# Designing a minibinder against a Eubacteriales phosphoesterase

Target, a phosphoesterase from Eubacteriales: MRILIVSDSHGRIAPALRKARELGELSLLLHLGDHGEDGKQMAQALKIPCRCIQGNCDLGSGLPEEMRLPLPGNGWLMACHGHRYGVKYTLDRLFYRAMEQDVKVALFGHTHRRYLQWEGGILLLNPGSCAQPADGACSMALLDVDRDHFEARHIFLEEIPGGE

Starting minibinder: QRPENSTVRVEPVRDRRGRPMKRVILRRSDGREVAAVVDPELGEVLARQFRRNVGLLRDNPDRLSPEERRRAERAIRLAFRFVEFLARRQRQ

The two are predicted to dock like this:
Amino acid sequence: MRILIVSDSHGRIAPALRKARELGELSLLLHLGDHGEDGKQMAQALKIPCRCIQGNCDLGSGLPEEMRLPLPGNGWLMACHGHRYGVKYTLDRLFYRAMEQDVKVALFGHTHRRYLQWEGGILLLNPGSCAQPADGACSMALLDVDRDHFEARHIFLEEIPGGE
Amino acid sequence: QRPENSTVRVEPVRDRRGRPMKRVILRRSDGREVAAVVDPELGEVLARQFRRNVGLLRDNPDRLSPEERRRAERAIRLAFRFVEFLARRQRQ
């Protein structure tokens, strides 16, 4: 199972979509908020299912604020935008929530910064922003999941000069 | 292990920038303690949840279903695990 994770796209998805077409065999797109409709648009173009999370800029959208998804091998992940957990100041609240939900992976956005760390047996992952990075590079993430392990990595985006 | 005899204390502290924080101190039935510093809102949540679950076990020994008892015990263990992990991180 290969999950593409995108966050904080703010209406600018073309570089992310171009890169996503190069990755092959995607199973699911997770959009962690701040223009959740961008996730639907990308998933439609990629012809894969989408799960989209409400960000702090998506009020009134009807998107869920948080979700918990099953993984192969009887594990779970949680996905949220992260703003209500104060992720700009500390990950402690998100980590507590992740432990409470008994998840193996906790996905968050909001900071526009990449993050990938194991904490107490839980993988905490932020794909960064595909449009407005605060850490100097536009990015998204891949999560490859099988019965026995998870592999996560950031995918860096290149702007294509000139053409379109 | 007697989780119904566990206690929590919350103490105000400040971080290096002078921001208000809370030290959460969990005490096991044998007297061993673990403590970590967290933001004030998380400290209040942890303390409230911990006291509620200890109270369920202490006040209702014969009235909890096996599932309710397991859930309360798991929540107490969660609090200890969480505070212990933060304490280790904060020592580094």

All structures and binding effects described here were inferred by computation, not observed in experiments.

## The binder's helices and the target's Asp92 to Glu100

The first design made Leu42Asn + Leu46Ile + Phe82Tyr in the starting binder, the initial template. Leu42 had rested against the target's Asp92, Arg93 and Tyr96, Leu46 against Tyr96, and Phe82 against Asp92, Phe95, Tyr96 and Met99. Predicted affinity was far lower, so the template stayed. The binder shifted, all three positions lost Tyr96, and binder Glu41 lost its salt bridge to Arg93. Added polarity probably suited this largely hydrophobic patch poorly.

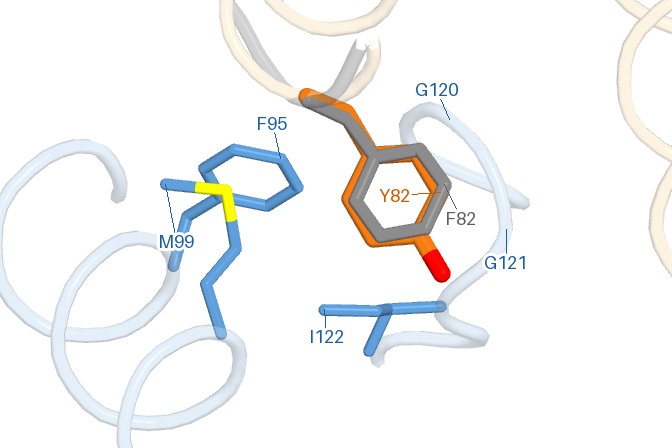
Phe82Tyr near target Phe95 and Met99, with the old binder laid onto the new pose (old side chain gray, new orange, target blue). Only one of the repeated predictions is pictured each time, with dashes for its possible hydrogen bonds; the text counts only contacts that most of the models share.

Design 2 combined Val38Arg + Glu41Asp + Phe82Tyr. Val38, on strand 3, had grazed target Asp92, Glu41 had paired with Arg93, and Phe82 had lain beside Phe95 and Tyr96. The mutations were predicted to weaken binding greatly and were dropped. No reliable arrangement emerged. The recurring hydroxyl at 82 was one suspect, the shorter acid at 41 another.

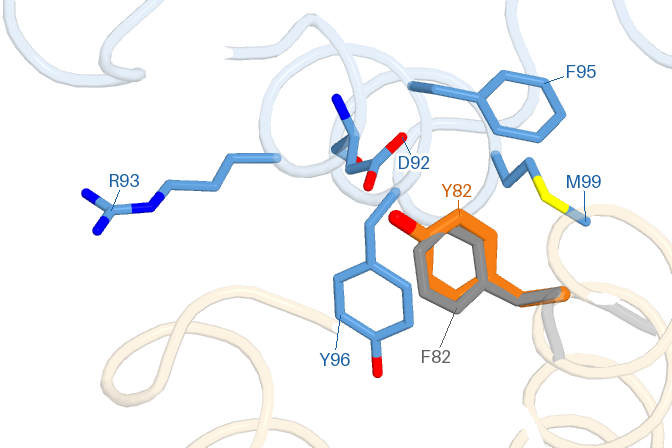
Phe82Tyr laid onto the earlier pose, near target Asp92, Phe95, Tyr96 and Met99.

In Asp39Tyr + Leu42Trp + Leu78Asn, loop residue Asp39 had formed a salt bridge with target Arg93, Leu42 had touched that same arginine, and Leu78 had met Tyr96, Met99 and Glu100. This design ranked far below the template, and its placement was uncertain. Lost charge, crowding at 42 or polarity at 78 could each have contributed.

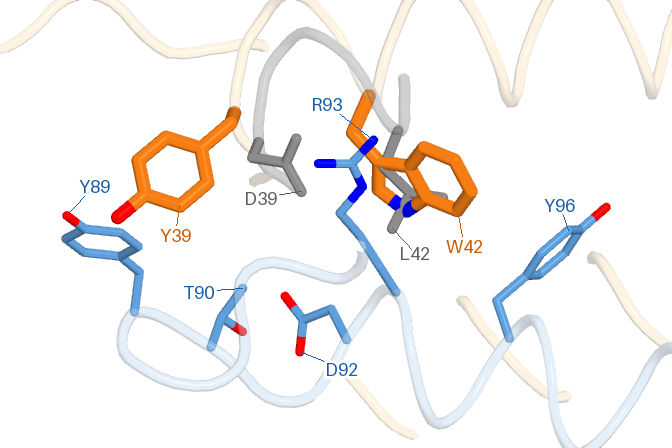
Leu42Trp and Asp39Tyr near target Thr90, Asp92, Arg93 and Tyr96.

Leu42Tyr + Phe82Leu + Leu86Glu altered three side chains that had contacted target Asp92. The predicted effect was strongly negative, and the template was retained. The binder could not be placed reliably. Glu86 may have repelled Asp92, while leucine at 82 offered less surface than a ring.

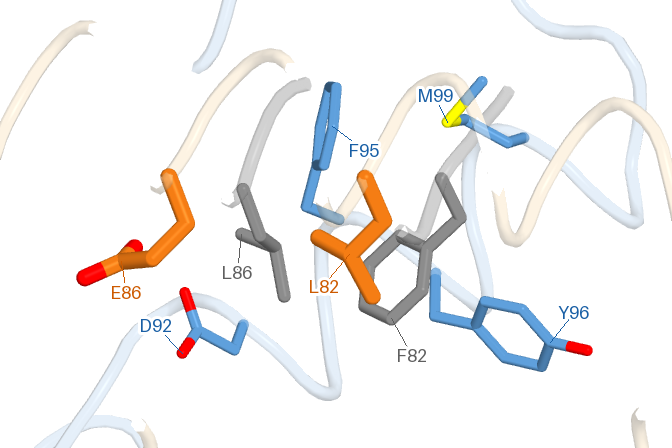
Phe82Leu and Leu86Glu near target Asp92, Phe95, Tyr96 and Met99.

## Helix 2 and strand 3 of the binder

Phe85Ala trimmed a helix 2 residue that had leaned on target Phe95 and Gly120. It was predicted to improve binding, and this design became the template. Ala85 still touched Phe95, and binder Leu86 now reached it too. The large ring may have kept the helix from settling, and alanine also favors helical structure.

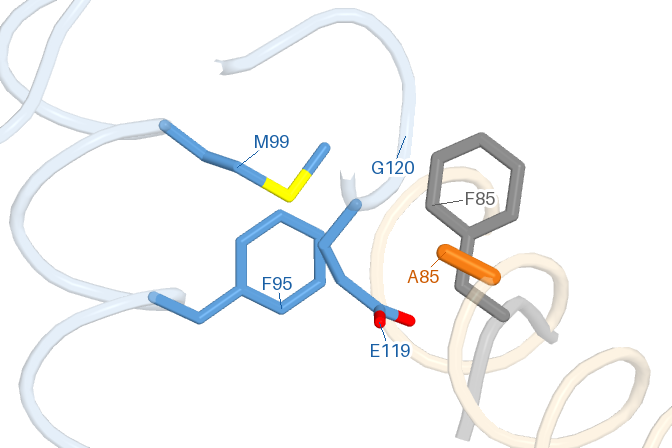
Phe85Ala near target Phe95, Met99, Glu119 and Gly120.

Next came Leu42Asn + Arg81Ser + Ala85Tyr. In this template, Leu42 had contacted target Asp92 and Arg93, Arg81 had lain along Met99, and Ala85 had met Phe95. Predicted affinity was much lower, so none was kept. With no dependable pose, the cause was unclear, though renewed bulk at 85 and polarity at 42 were plausible costs.

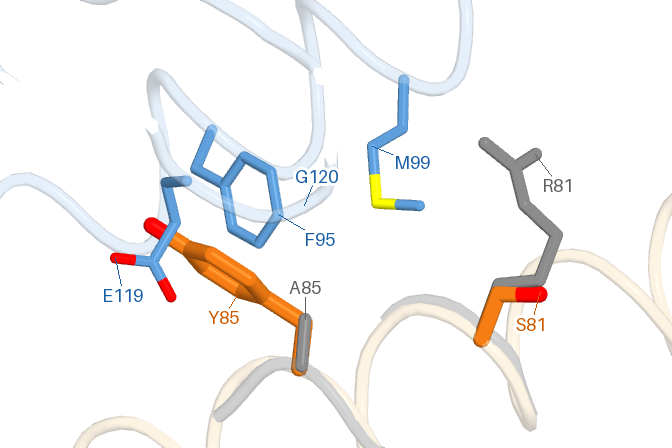
Ala85Tyr and Arg81Ser laid onto the earlier pose, near target Phe95, Met99 and Gly120.

Design 7 introduced Val38Thr + Asp39Phe + Phe82Trp, replacing a marginal neighbor of target Asp92, a partner of Arg93 and the ring beside Phe95 and Tyr96. It ranked much lower than the template and was set aside. Its binding geometry was unresolved. Tryptophan may have been too large, and phenylalanine could not supply the charge of Asp39.

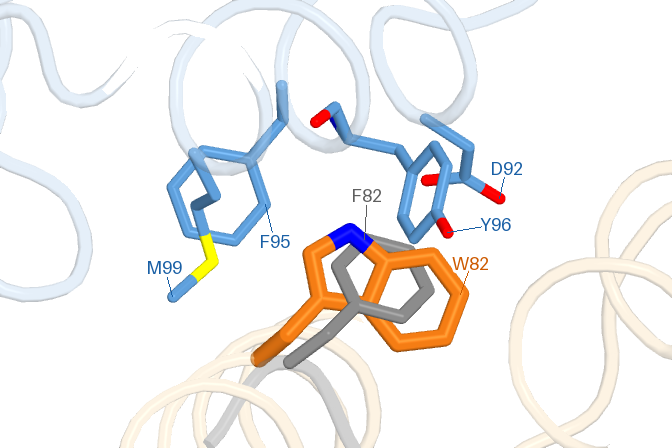
Phe82Trp near target Asp92, Phe95, Tyr96 and Met99.

Leu78Lys + Phe82Leu changed helix 2 residues that had both pressed against target Tyr96 and Met99. The pair was predicted to impair binding severely and was discarded. No convincing complex formed in the model. Although lysine might have paired with target Glu100, both mutations probably thinned the hydrophobic contact.

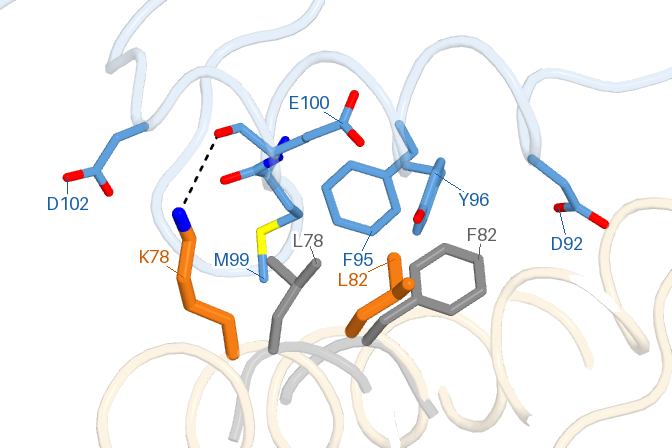
Phe82Leu and Leu78Lys near target Phe95, Tyr96, Met99 and Glu100.

Val34Ile + Ala47Val enlarged residues in strand 3 and helix 1 that had made no lasting contact with the target. Predicted affinity was essentially unchanged, and the template stood. Both stayed out of the interface, which likely explained the indifference, although binder Leu42 regained contact with target Tyr96.

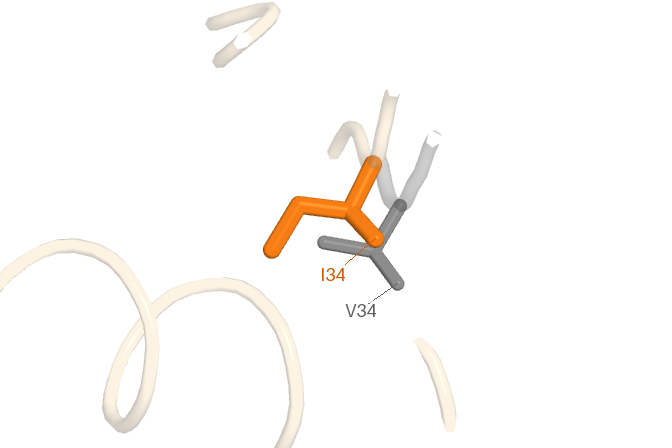
Val34Ile, with no target residue close enough to draw.

## Binder positions around the target's Arg93 and Tyr96

Design 10 carried Leu42Phe + Pro61Ala + Leu78Val. Leu42 had touched target Asp92 and Arg93, Pro61 had lacked a steady partner, and Leu78 had met Tyr96, Met99 and Glu100. Predicted affinity was higher, making this the new template. Phe42 added Tyr96 to its contacts, Val78 kept the leucine's partners, and Ala61 remained outside the interface. Binder Arg74 gained hydrogen bonds to the backbone of Met99 and Glu100, while Glu41 stopped packing against Arg93. The ring may have filled space and valine may have let helix 2 approach, but no mutation could be credited alone.

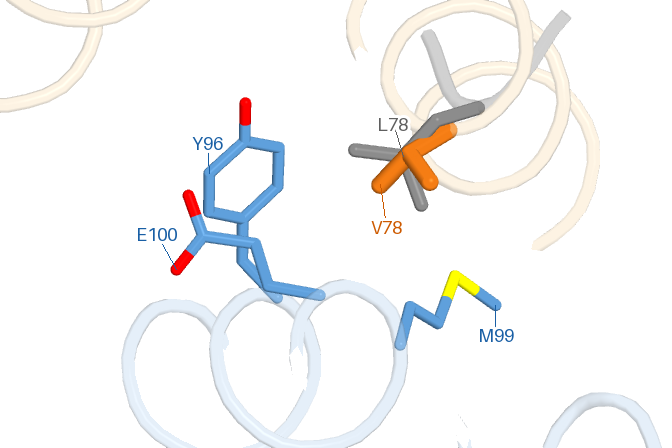
Leu78Val near target Tyr96, Met99 and Glu100.

Phe42Leu + Gln49Phe acted on helix 1, where Phe42 had covered target Asp92, Arg93 and Tyr96, and Gln49 had hydrogen-bonded to Tyr96. The predicted effect was large and negative, leaving the template in place. Leu42 lost Tyr96 and Phe49 only brushed it. A new salt bridge from binder Arg74 to target Asp102 apparently did not make up for the looser hold on the tyrosine.

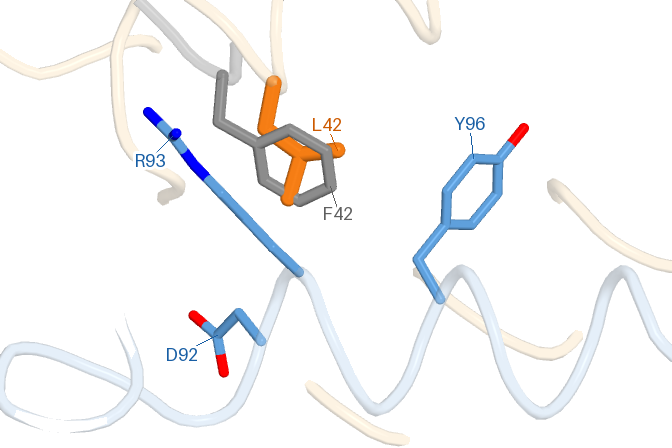
Phe42Leu near target Asp92, Arg93 and Tyr96.

Phe82Ser replaced only the ring lying among target Asp92, Phe95, Tyr96 and Met99. Predicted affinity was drastically lower, and phenylalanine was retained. The binder no longer had a well-defined placement. This single mutation suggested that the ring was an anchor, whose space a small polar side chain could not fill.

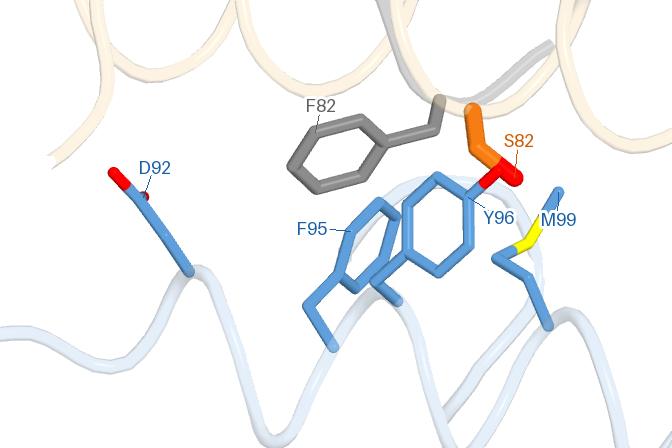
Phe82Ser near target Asp92, Phe95, Tyr96 and Met99.

With Leu46Ala + Arg81Glu + Leu86Tyr, the design altered the binder's contacts with target Tyr96, with Met99, and with Asp92 and Phe95, respectively. It ranked far lower and was not pursued. The pose was uncertain, but a gap at 46, another acid on an acidic face or crowding at 86 could have been responsible.

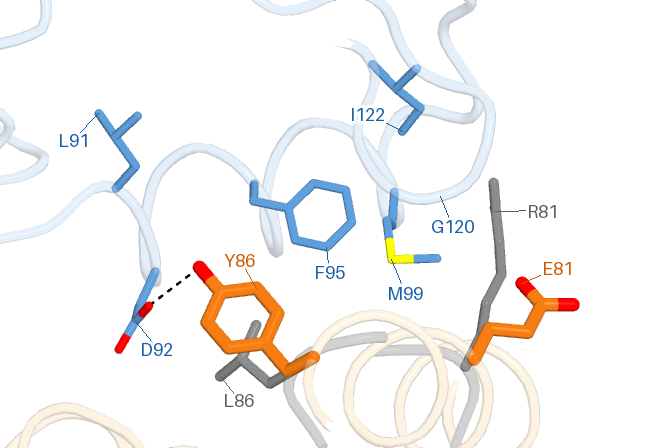
Leu86Tyr and Arg81Glu near target Asp92, Phe95, Met99 and Ile122.

Val38Asp + Phe42Tyr followed. Val38 had skimmed target Asp92, and Phe42 had contacted Asp92, Arg93 and Tyr96. These mutations were predicted to weaken binding sharply, so the template remained. No trustworthy pose was found. Asp38 may have repelled Asp92, or the new hydroxyl may have lacked a partner.

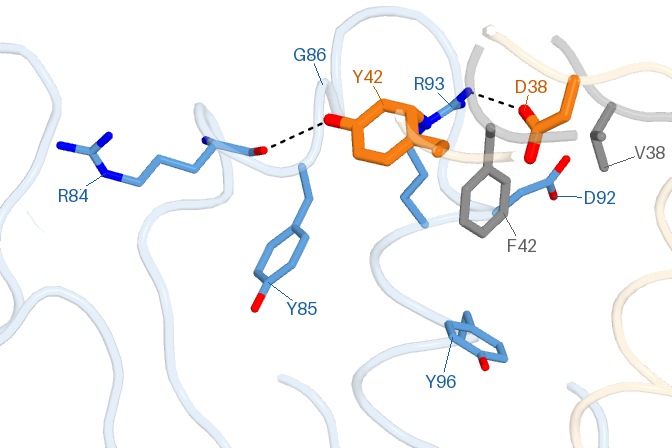
Phe42Tyr and Val38Asp near target Asp92, Arg93 and Tyr96.

## The interface around the target's Asp92, Arg93 and Tyr96

Arg89Gly removed the helix 2 side chain that had formed a salt bridge with target Asp92. The design ranked far below the template, and arginine stayed. Gly89 made no stable contact, and binder Gln49 lost its hydrogen bond to Tyr96. New contacts from binder Val38 and Asp39 to Asp92, and from Asp39 to Thr90, did not compensate. The lost charge pair was the likely cause, though glycine could also have loosened the helix.

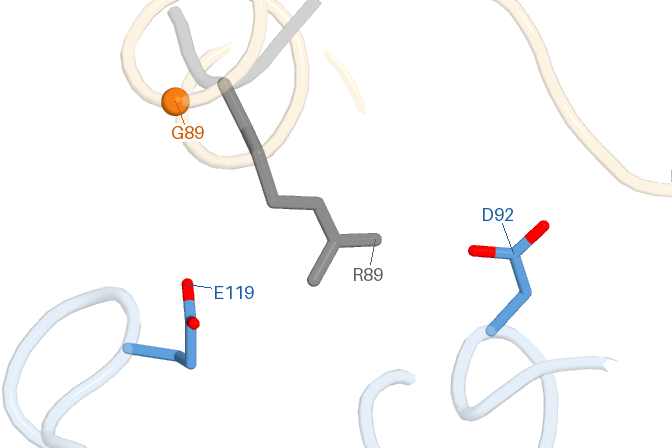
Arg89Gly near target Asp92 and Glu119.

In Val24Ile + Ala79Leu, Val24 on strand 2 had made no regular target contact, and Ala79 on helix 2 had scarcely reached Tyr96. The pair was predicted to strengthen binding and entered the template. Leu79 now packed against Tyr96, while Ile24 stayed clear of the target. Fuller hydrophobic cover of the tyrosine was the likelier explanation, although the mutations were not tested separately.

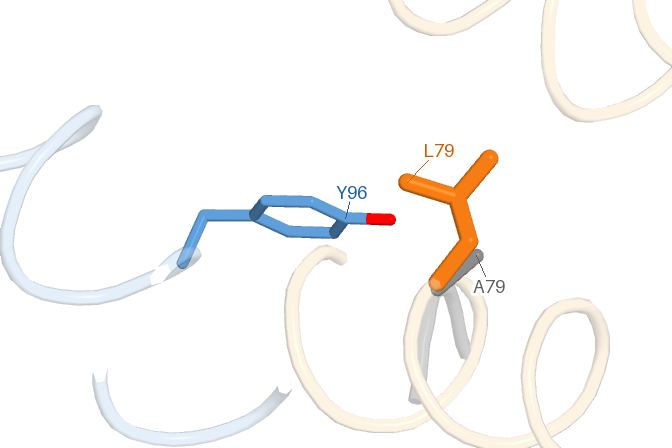
Ala79Leu beside target Tyr96.

Asp39Glu lengthened the loop acid that had paired with target Arg93. The predicted effect was about neutral, and the template kept aspartate. Glu39 preserved the salt bridge, but binder Glu41 lost its own. Either acid seemed able to serve at 39.

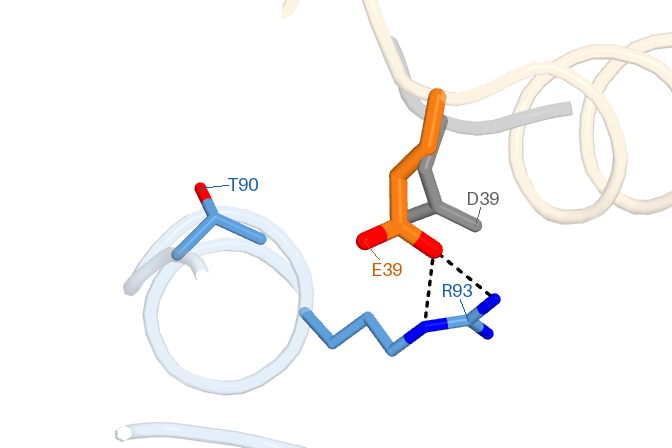
Asp39Glu near target Thr90 and Arg93.

## What the predictions favor at this interface

The best design was design 16, which ranked far higher than the start and had a confidently predicted interface. It carried Val24Ile + Leu42Phe + Pro61Ala + Leu78Val + Ala79Leu + Phe85Ala.

Its sequence: QRPENSTVRVEPVRDRRGRPMKRIILRRSDGREVAAVVDPEFGEVLARQFRRNVGLLRDNADRLSPEERRRAERAIRVLFRFVEALARRQRQ

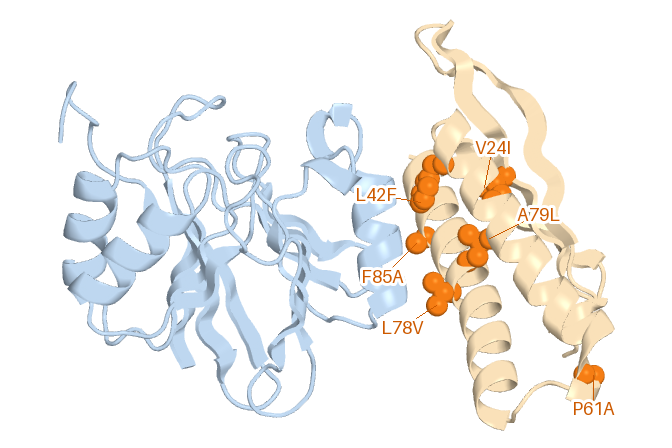
The final complex, with the target pale blue, the binder pale orange and side chains that differ from the start as orange spheres.

The predictions favored hydrophobic cover for the target's Phe95, Tyr96 and Met99, centered on binder Phe82. Binder Phe42, Leu46, Val78 and Leu79 surrounded Tyr96, with Gln49 supplying a hydrogen bond. A small Ala85 and an aliphatic Leu86 met Phe95, and Arg81 lay along Met99.

At the rim, the favored binder offered complementary polar groups: Arg89 for target Asp92, acids at 39 and 41 for Arg93, and Arg74 for the backbone of Met99 and Glu100.

The clearest things to avoid, each predicted from a single mutation, were serine at 82, glycine at 89 and phenylalanine at 85. Other replacements at 82, polar groups at 42 or 78, and acids facing target Asp92 appeared only in combinations that ranked far lower, so they warranted caution without being individually to blame.